The target is a bacterial S-adenosyl-L-methionine-dependent methyltransferase. The binding site consists of a β-strand, the helices beside it and the surrounding loops.

Target sequence: MPDVNPAGTPDTTAIRTALWRALHVQVDAAPHVLEDELGMQLAAPDAHWRKRPDMDPEGTRGYRASIVGRARLIEDLVAARLANGVAQYVLLGAGLDTFAQRRPEIASRMDVYEVDHPDTQPWKRQRLADLGFREQEWLHFVAVDFEAGDSWRAQLVKAGFDAARPTVVASTG

The starting design is a 63-residue minibinder that meets this site with a strand, two helices and its tail.

Starting sequence: MLYISKSKGESEEDIKKEIKKHIKKVIRRIENLAKDGDPEFAEEFKKNLYRFLNNDIKIGPFD

Predicted starting complex, target first:
Amino acid sequence: MPDVNPAGTPDTTAIRTALWRALHVQVDAAPHVLEDELGMQLAAPDAHWRKRPDMDPEGTRGYRASIVGRARLIEDLVAARLANGVAQYVLLGAGLDTFAQRRPEIASRMDVYEVDHPDTQPWKRQRLADLGFREQEWLHFVAVDFEAGDSWRAQLVKAGFDAARPTVVASTG
Amino acid sequence: MLYISKSKGESEEDIKKEIKKHIKKVIRRIENLAKDGDPEFAEEFKKNLYRFLNNDIKIGPFD
């Protein structure tokens, strides 16, 4: 059962994206474009999630490819840019993204800012703790309500972001 | 949308060349994903990644 929209849970799009990443790992031929079943573990979907109409392996192949391809491209670019002095990585609308947990050897060499709604970040942080991930001084959770007109740039600066340092910003729709 | 700030001495053209190389690698991996059934899908996805390169990547100072 998808969440009945209790306070502090992710929206259905963030959950679907995480489930499509996991479906890719489970049903597509190796080697995989992205090895991410952690987002599904965060979401903790109903046991019958594979039977959802939007989880049909044949019907969702294109969506899975798009989701994992874009994510892999961005993560590889971030890793490559580290050699060129990138010091900050900002995820606007981070949702159930798991880059910081899957690639700590890269993520820990920069400051990573996950920007998302103040209603969902405490939930995600608790889920990560439940799964055994410790808080990291290089991983910053920045609460912004984009619909309320909050300045995400101002909130980033308050959290330690330095606009003069080399940065990659990814906005996931 | 992806914003990339330049390091000192880097040109926009050099960054775009690097991005194109990574797009090609991702396309090859996705072609394996679609290999058994849909070469037309692999070609459409390639177009989508190049469209992403041309329209959704901005290079320059963060502002």

All structures and shifts in binding described here are computed, and none has been checked by experiment. Each round mutates the parent, meaning the best design so far, which is replaced only when a variant outranks it. Mutated positions always belong to the binder.

## Round 1: Y3L

Y3, in the binder's strand, pairs its backbone with target V169 and rests against that residue. What happens with Y3L?

Result: Predicted binding is about the same, and the parent stays. Leucine keeps both interactions, so an aromatic ring seems unnecessary here.

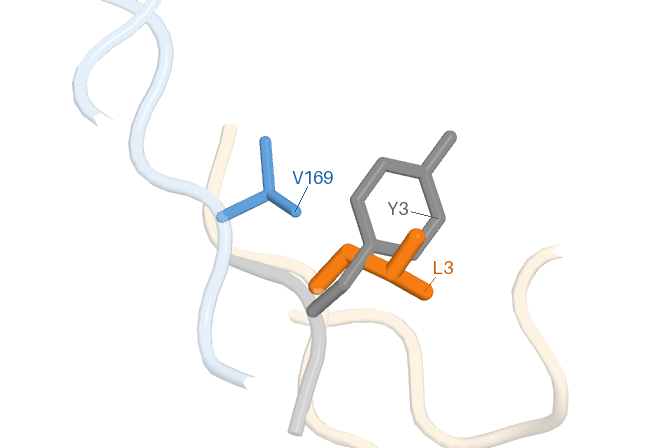
Y3L beside target V169, with the old side chain gray, the new one orange and the target's residues blue. Each close-up shows one of several predicted models, with close polar atoms joined by dashes; the text counts only contacts that most of the models share.

## Round 2: E10Q and I30F

Loop residue E10 forms a salt bridge with target R81, while I30, in the first helix, touches target V33. How do E10Q and I30F fare together?

Result: The variant ranks level with the parent and is set aside. Q10 hydrogen-bonds to R81 and F30 still meets V33, so each plausibly does its predecessor's job.

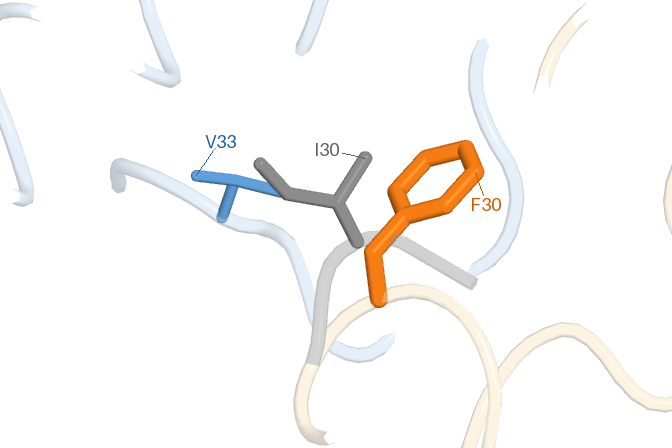
I30F near target V33, with the old binder overlaid on the new pose.

## Round 3: L49W

L49, in the second helix, lies against target L73. What does L49W do?

Result: It is predicted to impair binding. W49 has no stable contact with the target, perhaps because its large ring cannot fit where leucine does. A new salt bridge from binder D56 to target R70 does not compensate.

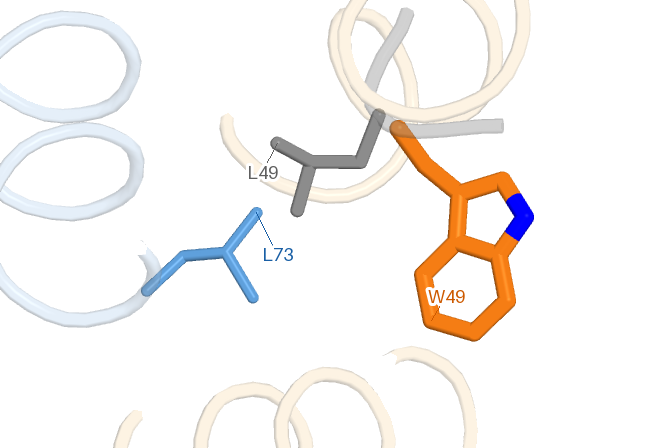
L49W beside target L73.

## Round 4: I15V and V26L

In the first helix, I15 grazes target R81, and V26 sits against target R72 and L73. What follows from I15V with V26L?

Result: This design is expected to be a stronger binder and becomes the parent. Both positions keep their partners, and binder S5 gains contact with target P166. The longer leucine may fill the space between the helices better, though neither mutation is tested alone.

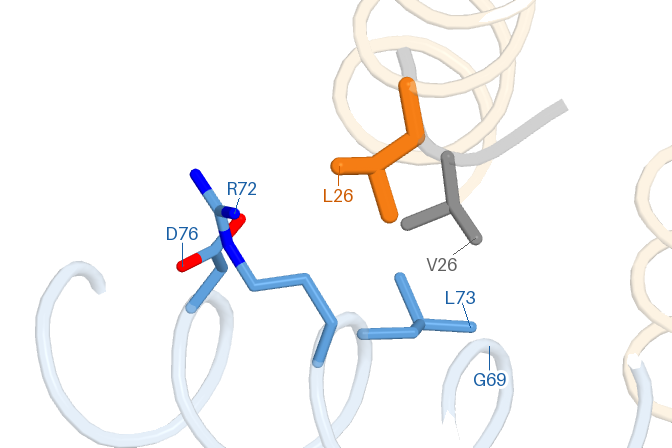
V26L among target G69, R72, L73 and D76.

## Round 5: Y3W and E44D

Y3 leans on target V169, and E44, in the second helix, touches target G62. How do Y3W and E44D compare?

Result: The ranking hardly moves, so neither is kept. Both retain their contacts, suggesting that position 3 has room for a larger ring.

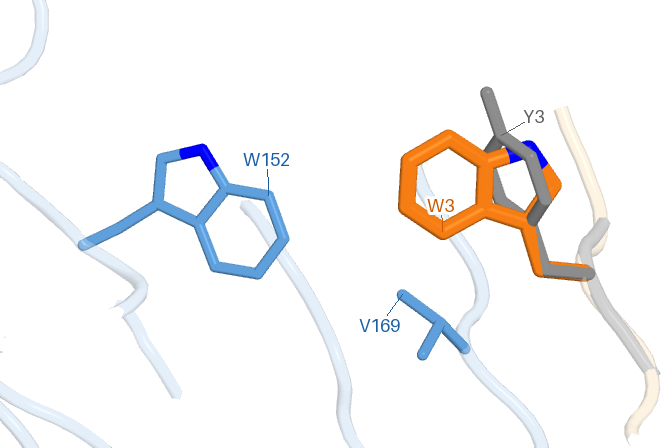
Y3W with target W152 and V169.

## Round 6: L2I and F41S

Strand residue L2 nestles among target I74, V168 and A170. F41, in the second helix, contacts target H24, D28, V33, R61, R64 and A65. What comes of L2I plus F41S?

Result: By the model, binding is about as likely as before, and the parent stands. I2 loses A170, while S41 keeps only R61, now with a hydrogen bond. That bond may offset some lost packing.

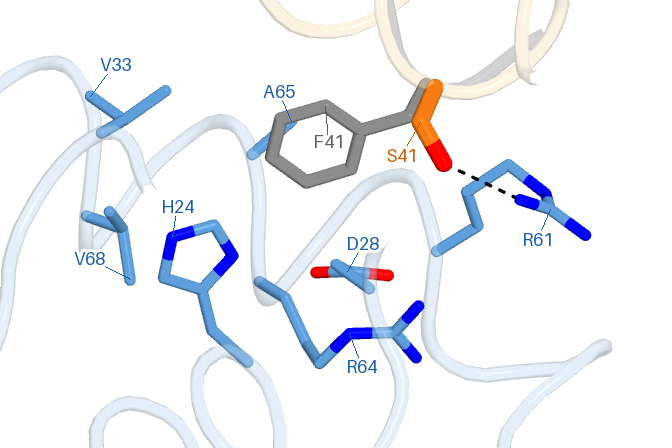
F41S among target H24, D28, V33, R61, R64, A65 and V68.

## Round 7: D63N

The binder's last residue, D63, hydrogen-bonds through its backbone to target R153. Does removing its side-chain charge with D63N matter?

Result: Predicted binding is essentially unchanged, and D63 stays. N63 gives up the bond and only brushes target A163, so that bond probably contributes little.

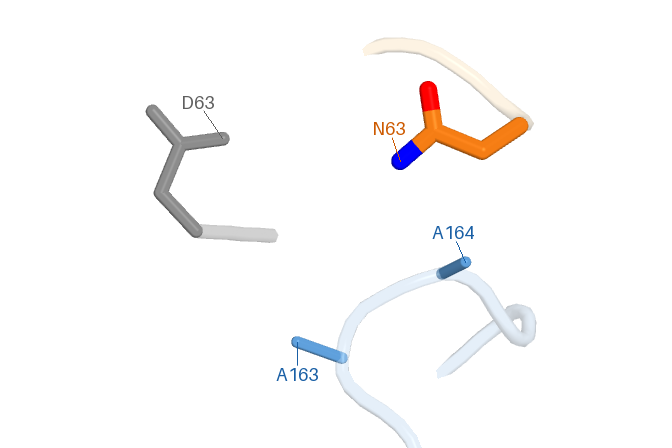
D63N near target A163 and A164, with the old binder superimposed on the new pose.

## Round 8: Y3K

Y3 offers target V169 both a backbone hydrogen bond and a packing surface. What is the effect of Y3K?

Result: The variant ranks lower. Lysine preserves the backbone bond but loses the packing. Since leucine and tryptophan keep both, a hydrophobic side chain appears to suit the neighboring valine.

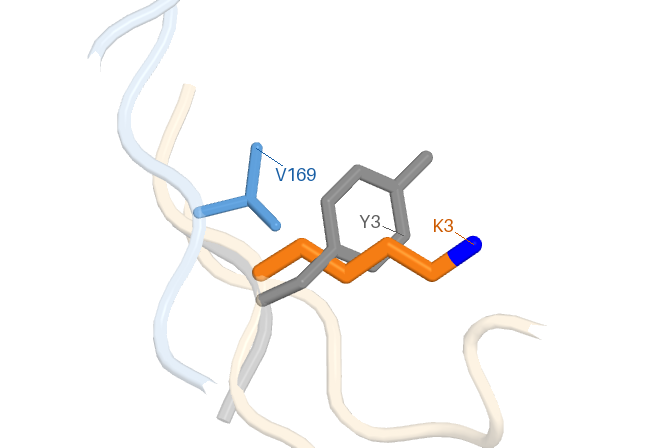
Y3K beside target V169.

## Round 9: F45H and F52A

On the second helix, F45 touches target V33 and G69, and F52 covers target R70, L73 and I74. Where do F45H and F52A leave the design?

Result: It is expected to be a weaker binder. H45 contacts V33 and hydrogen-bonds to the backbone of target A65, but A52 makes no lasting contact. Lost hydrophobic packing is a likely cause, although the two effects cannot be separated.

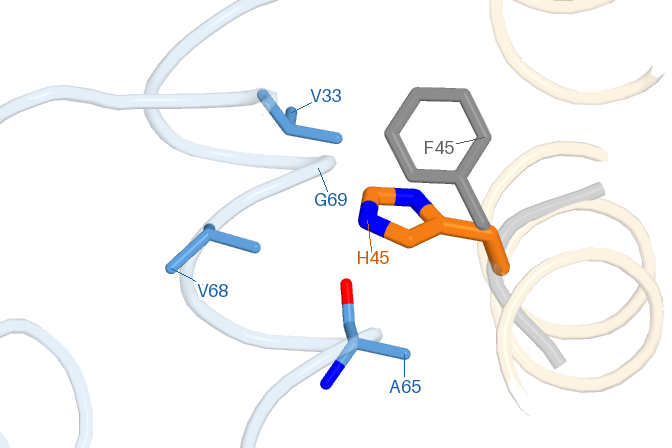
F45H with target V33, A65, V68 and G69.

## Round 10: E44K and F62I

E44 meets target G62, while F62, in the tail, rests on target W152, F161 and V169. What do E44K and F62I change?

Result: The design ranks alongside the parent, which is retained. K44 still touches G62 despite the reversed charge, and I62 trades W152 for target T167. Both positions seem tolerant.

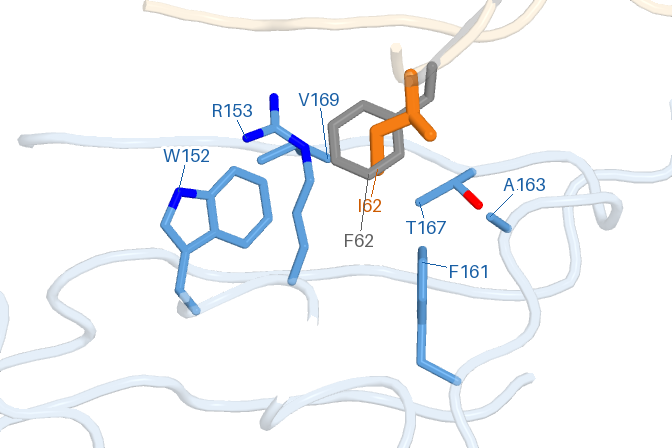
F62I among target W152, R153, F161, A163, T167 and V169.

## Round 11: F41Q

The ring of F41 has charged neighbors, including target D28, R61 and R64. How does F41Q fare?

Result: It is predicted to improve binding and is carried forward. Q41 stays against D28 and hydrogen-bonds to R61, its backbone, and R64. An amide probably suits these polar surroundings better than a ring, and reaches farther than the serine of round 6.

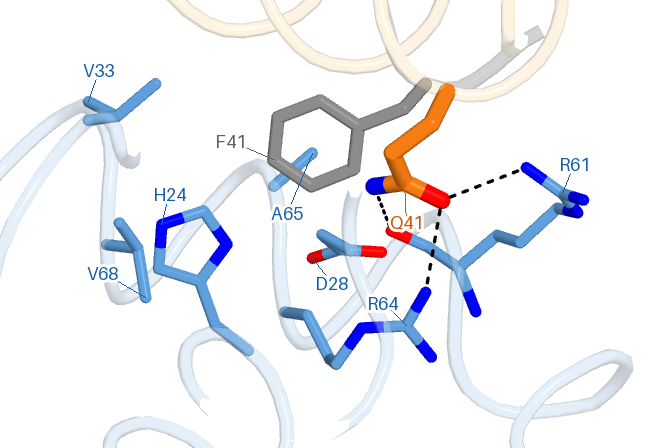
F41Q among target H24, D28, V33, R61, R64, A65 and V68.

## Round 12: E10D and F45L

E10 pairs with target R81, and F45 now contacts target H24, V33, A65, V68 and G69. What happens with the conservative pair E10D and F45L?

Result: The design is less likely to bind, by the model. D10 loses the salt bridge, L45 loses H24 and V68, and binder I4, S5 and S7 shed contacts with target R81 or N84. Either replacement may be too short.

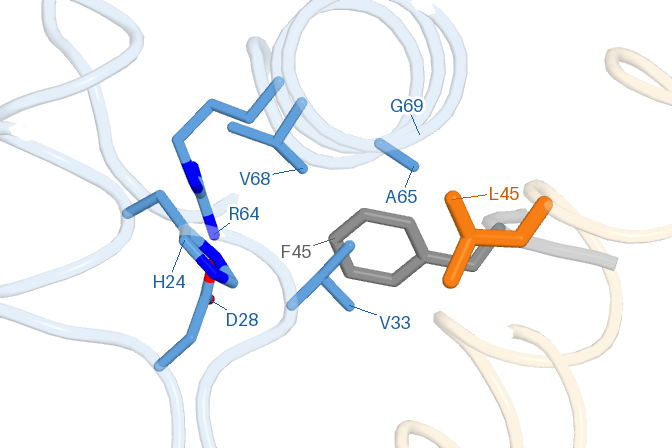
F45L with target H24, D28, V33, R64, A65, V68 and G69.

## Round 13: E44L and N48H

In the second helix, E44 touches target R61 and G62, and N48 touches target S66. How do E44L and N48H rank?

Result: About even with the parent, so both are dropped. H48 adds target A65, but L44 loses G62 and binder Q41 loses its bond to target R64. Gains and losses may cancel.

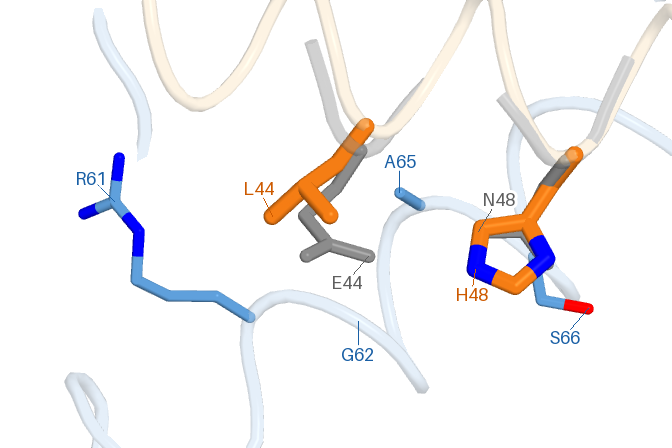
N48H and E44L with target R61, G62, A65 and S66.

## Round 14: I4F and N48L

Strand residue I4 lies against target R81, and N48 against target S66. What do I4F and N48L bring?

Result: The pair is predicted to impair binding severely. F4 adds target L77 and V168, and L48 adds target G69 and R70. However, binder L2 loses V168, and binder S5 and Q41 lose hydrogen bonds. The new side chains may displace their neighbors.

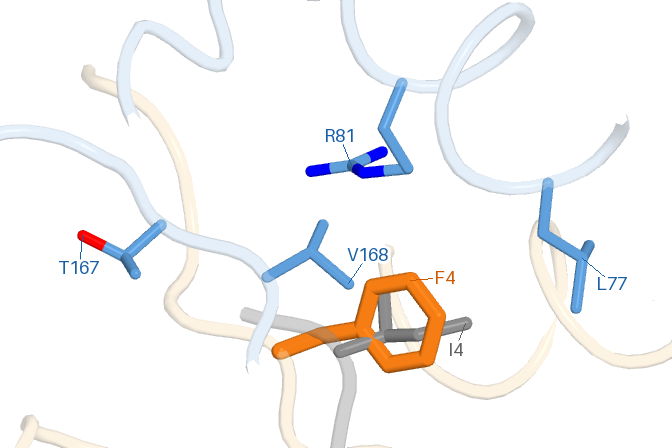
I4F among target L77, R81, T167 and V168.

## Round 15: L49K

L49 sits against target G69 and L73. What does L49K do there?

Result: The variant is expected to be a much weaker binder. K49 holds no consistent target contact, probably because burying a charge beside L73 is costly. Together with L49W, this suggests that both size and hydrophobicity matter.

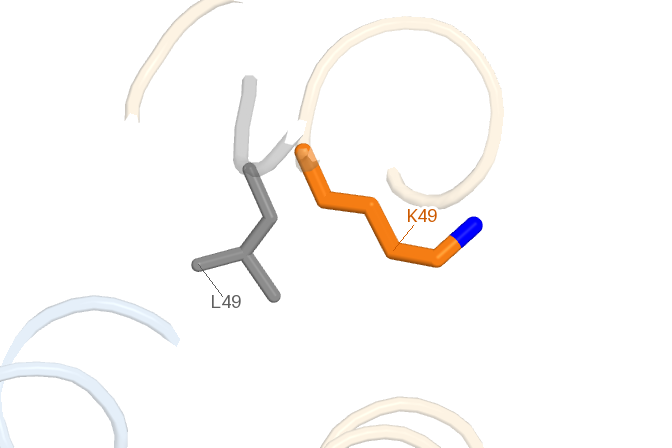
L49K, with the old binder overlaid on the new pose.

## Round 16: I4N and D38Y

I4 contacts target R81. Loop residue D38 forms a salt bridge with target R61 but lies near the similarly charged target D28. What is the net effect of I4N and D38Y?

Result: The design ranks far lower. N4 hydrogen-bonds to R81, while Y38 exchanges the salt bridge for contact with target A29. Binder E40 and Q41 also lose interactions with R61. Reduced strand packing, disruption around R61, or both could be responsible.

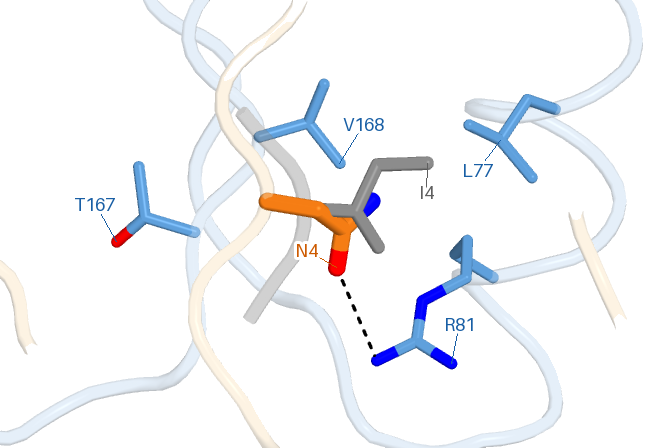
I4N among target L77, R81, T167 and V168.

## Round 17: S5Q and N48H

Strand residue S5 pairs with target T167, touches target P166 and bonds through its backbone to target R81. N48 meets target S66. What happens when S5Q accompanies N48H?

Result: By the model, this design is more likely to bind, and it becomes the parent. Q5 keeps the same partners. H48 spreads over target G62, A65 and S66, hydrogen-bonding to the G62 backbone. That bond, absent in round 13, may help, but neither mutation can be credited alone.

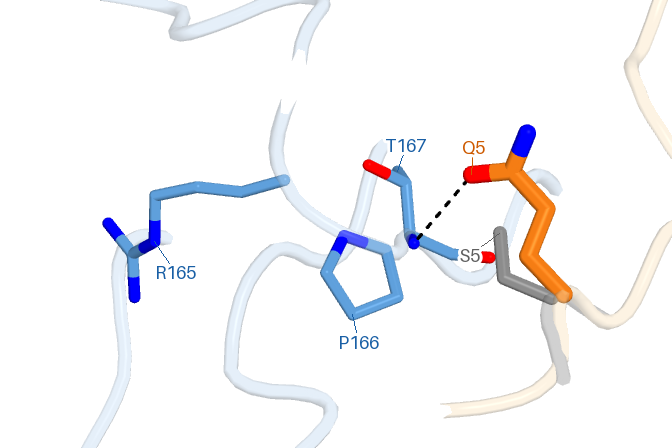
S5Q beside target R165, P166 and T167.

## What the predictions favor

The best design carries S5Q, I15V, V26L, F41Q and N48H. It ranks far higher than the start, with a confidently predicted interface.

Final sequence: MLYIQKSKGESEEDVKKEIKKHIKKLIRRIENLAKDGDPEQAEEFKKHLYRFLNNDIKIGPFD

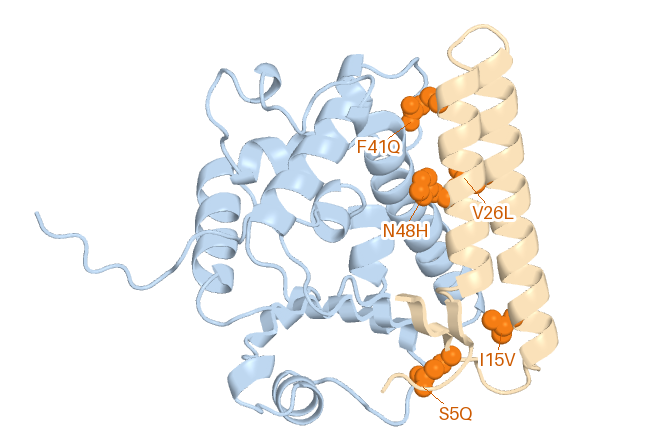
The final complex, with the target pale blue, the binder pale orange and side chains that differ from the start as orange spheres.

The predictions favor a binder strand whose positions 1, 3 and 5 pair with target S171, V169 and T167, with a hydrophobic residue at 3 and isoleucine at 4. Beside it, binder L26, F45, L49 and F52 form a nonpolar face against the target helix bearing G69 and L73.

Around that core, the model prefers polar partners: glutamine at 41 for target R61 and R64, aspartate at 38 for R61, glutamate at 10 for target R81, and possibly histidine at 48. The preferences at 3, 41 and 49 are the firmest, because the others rest on paired mutations. Positions 30, 44, 62 and 63 tolerate the replacements tried.

The predictions argue against lysine at 3 or 49 and tryptophan at 49. Less certainly, they disfavor replacing I4 or D38 and shrinking the side chains at 10, 45 or 52.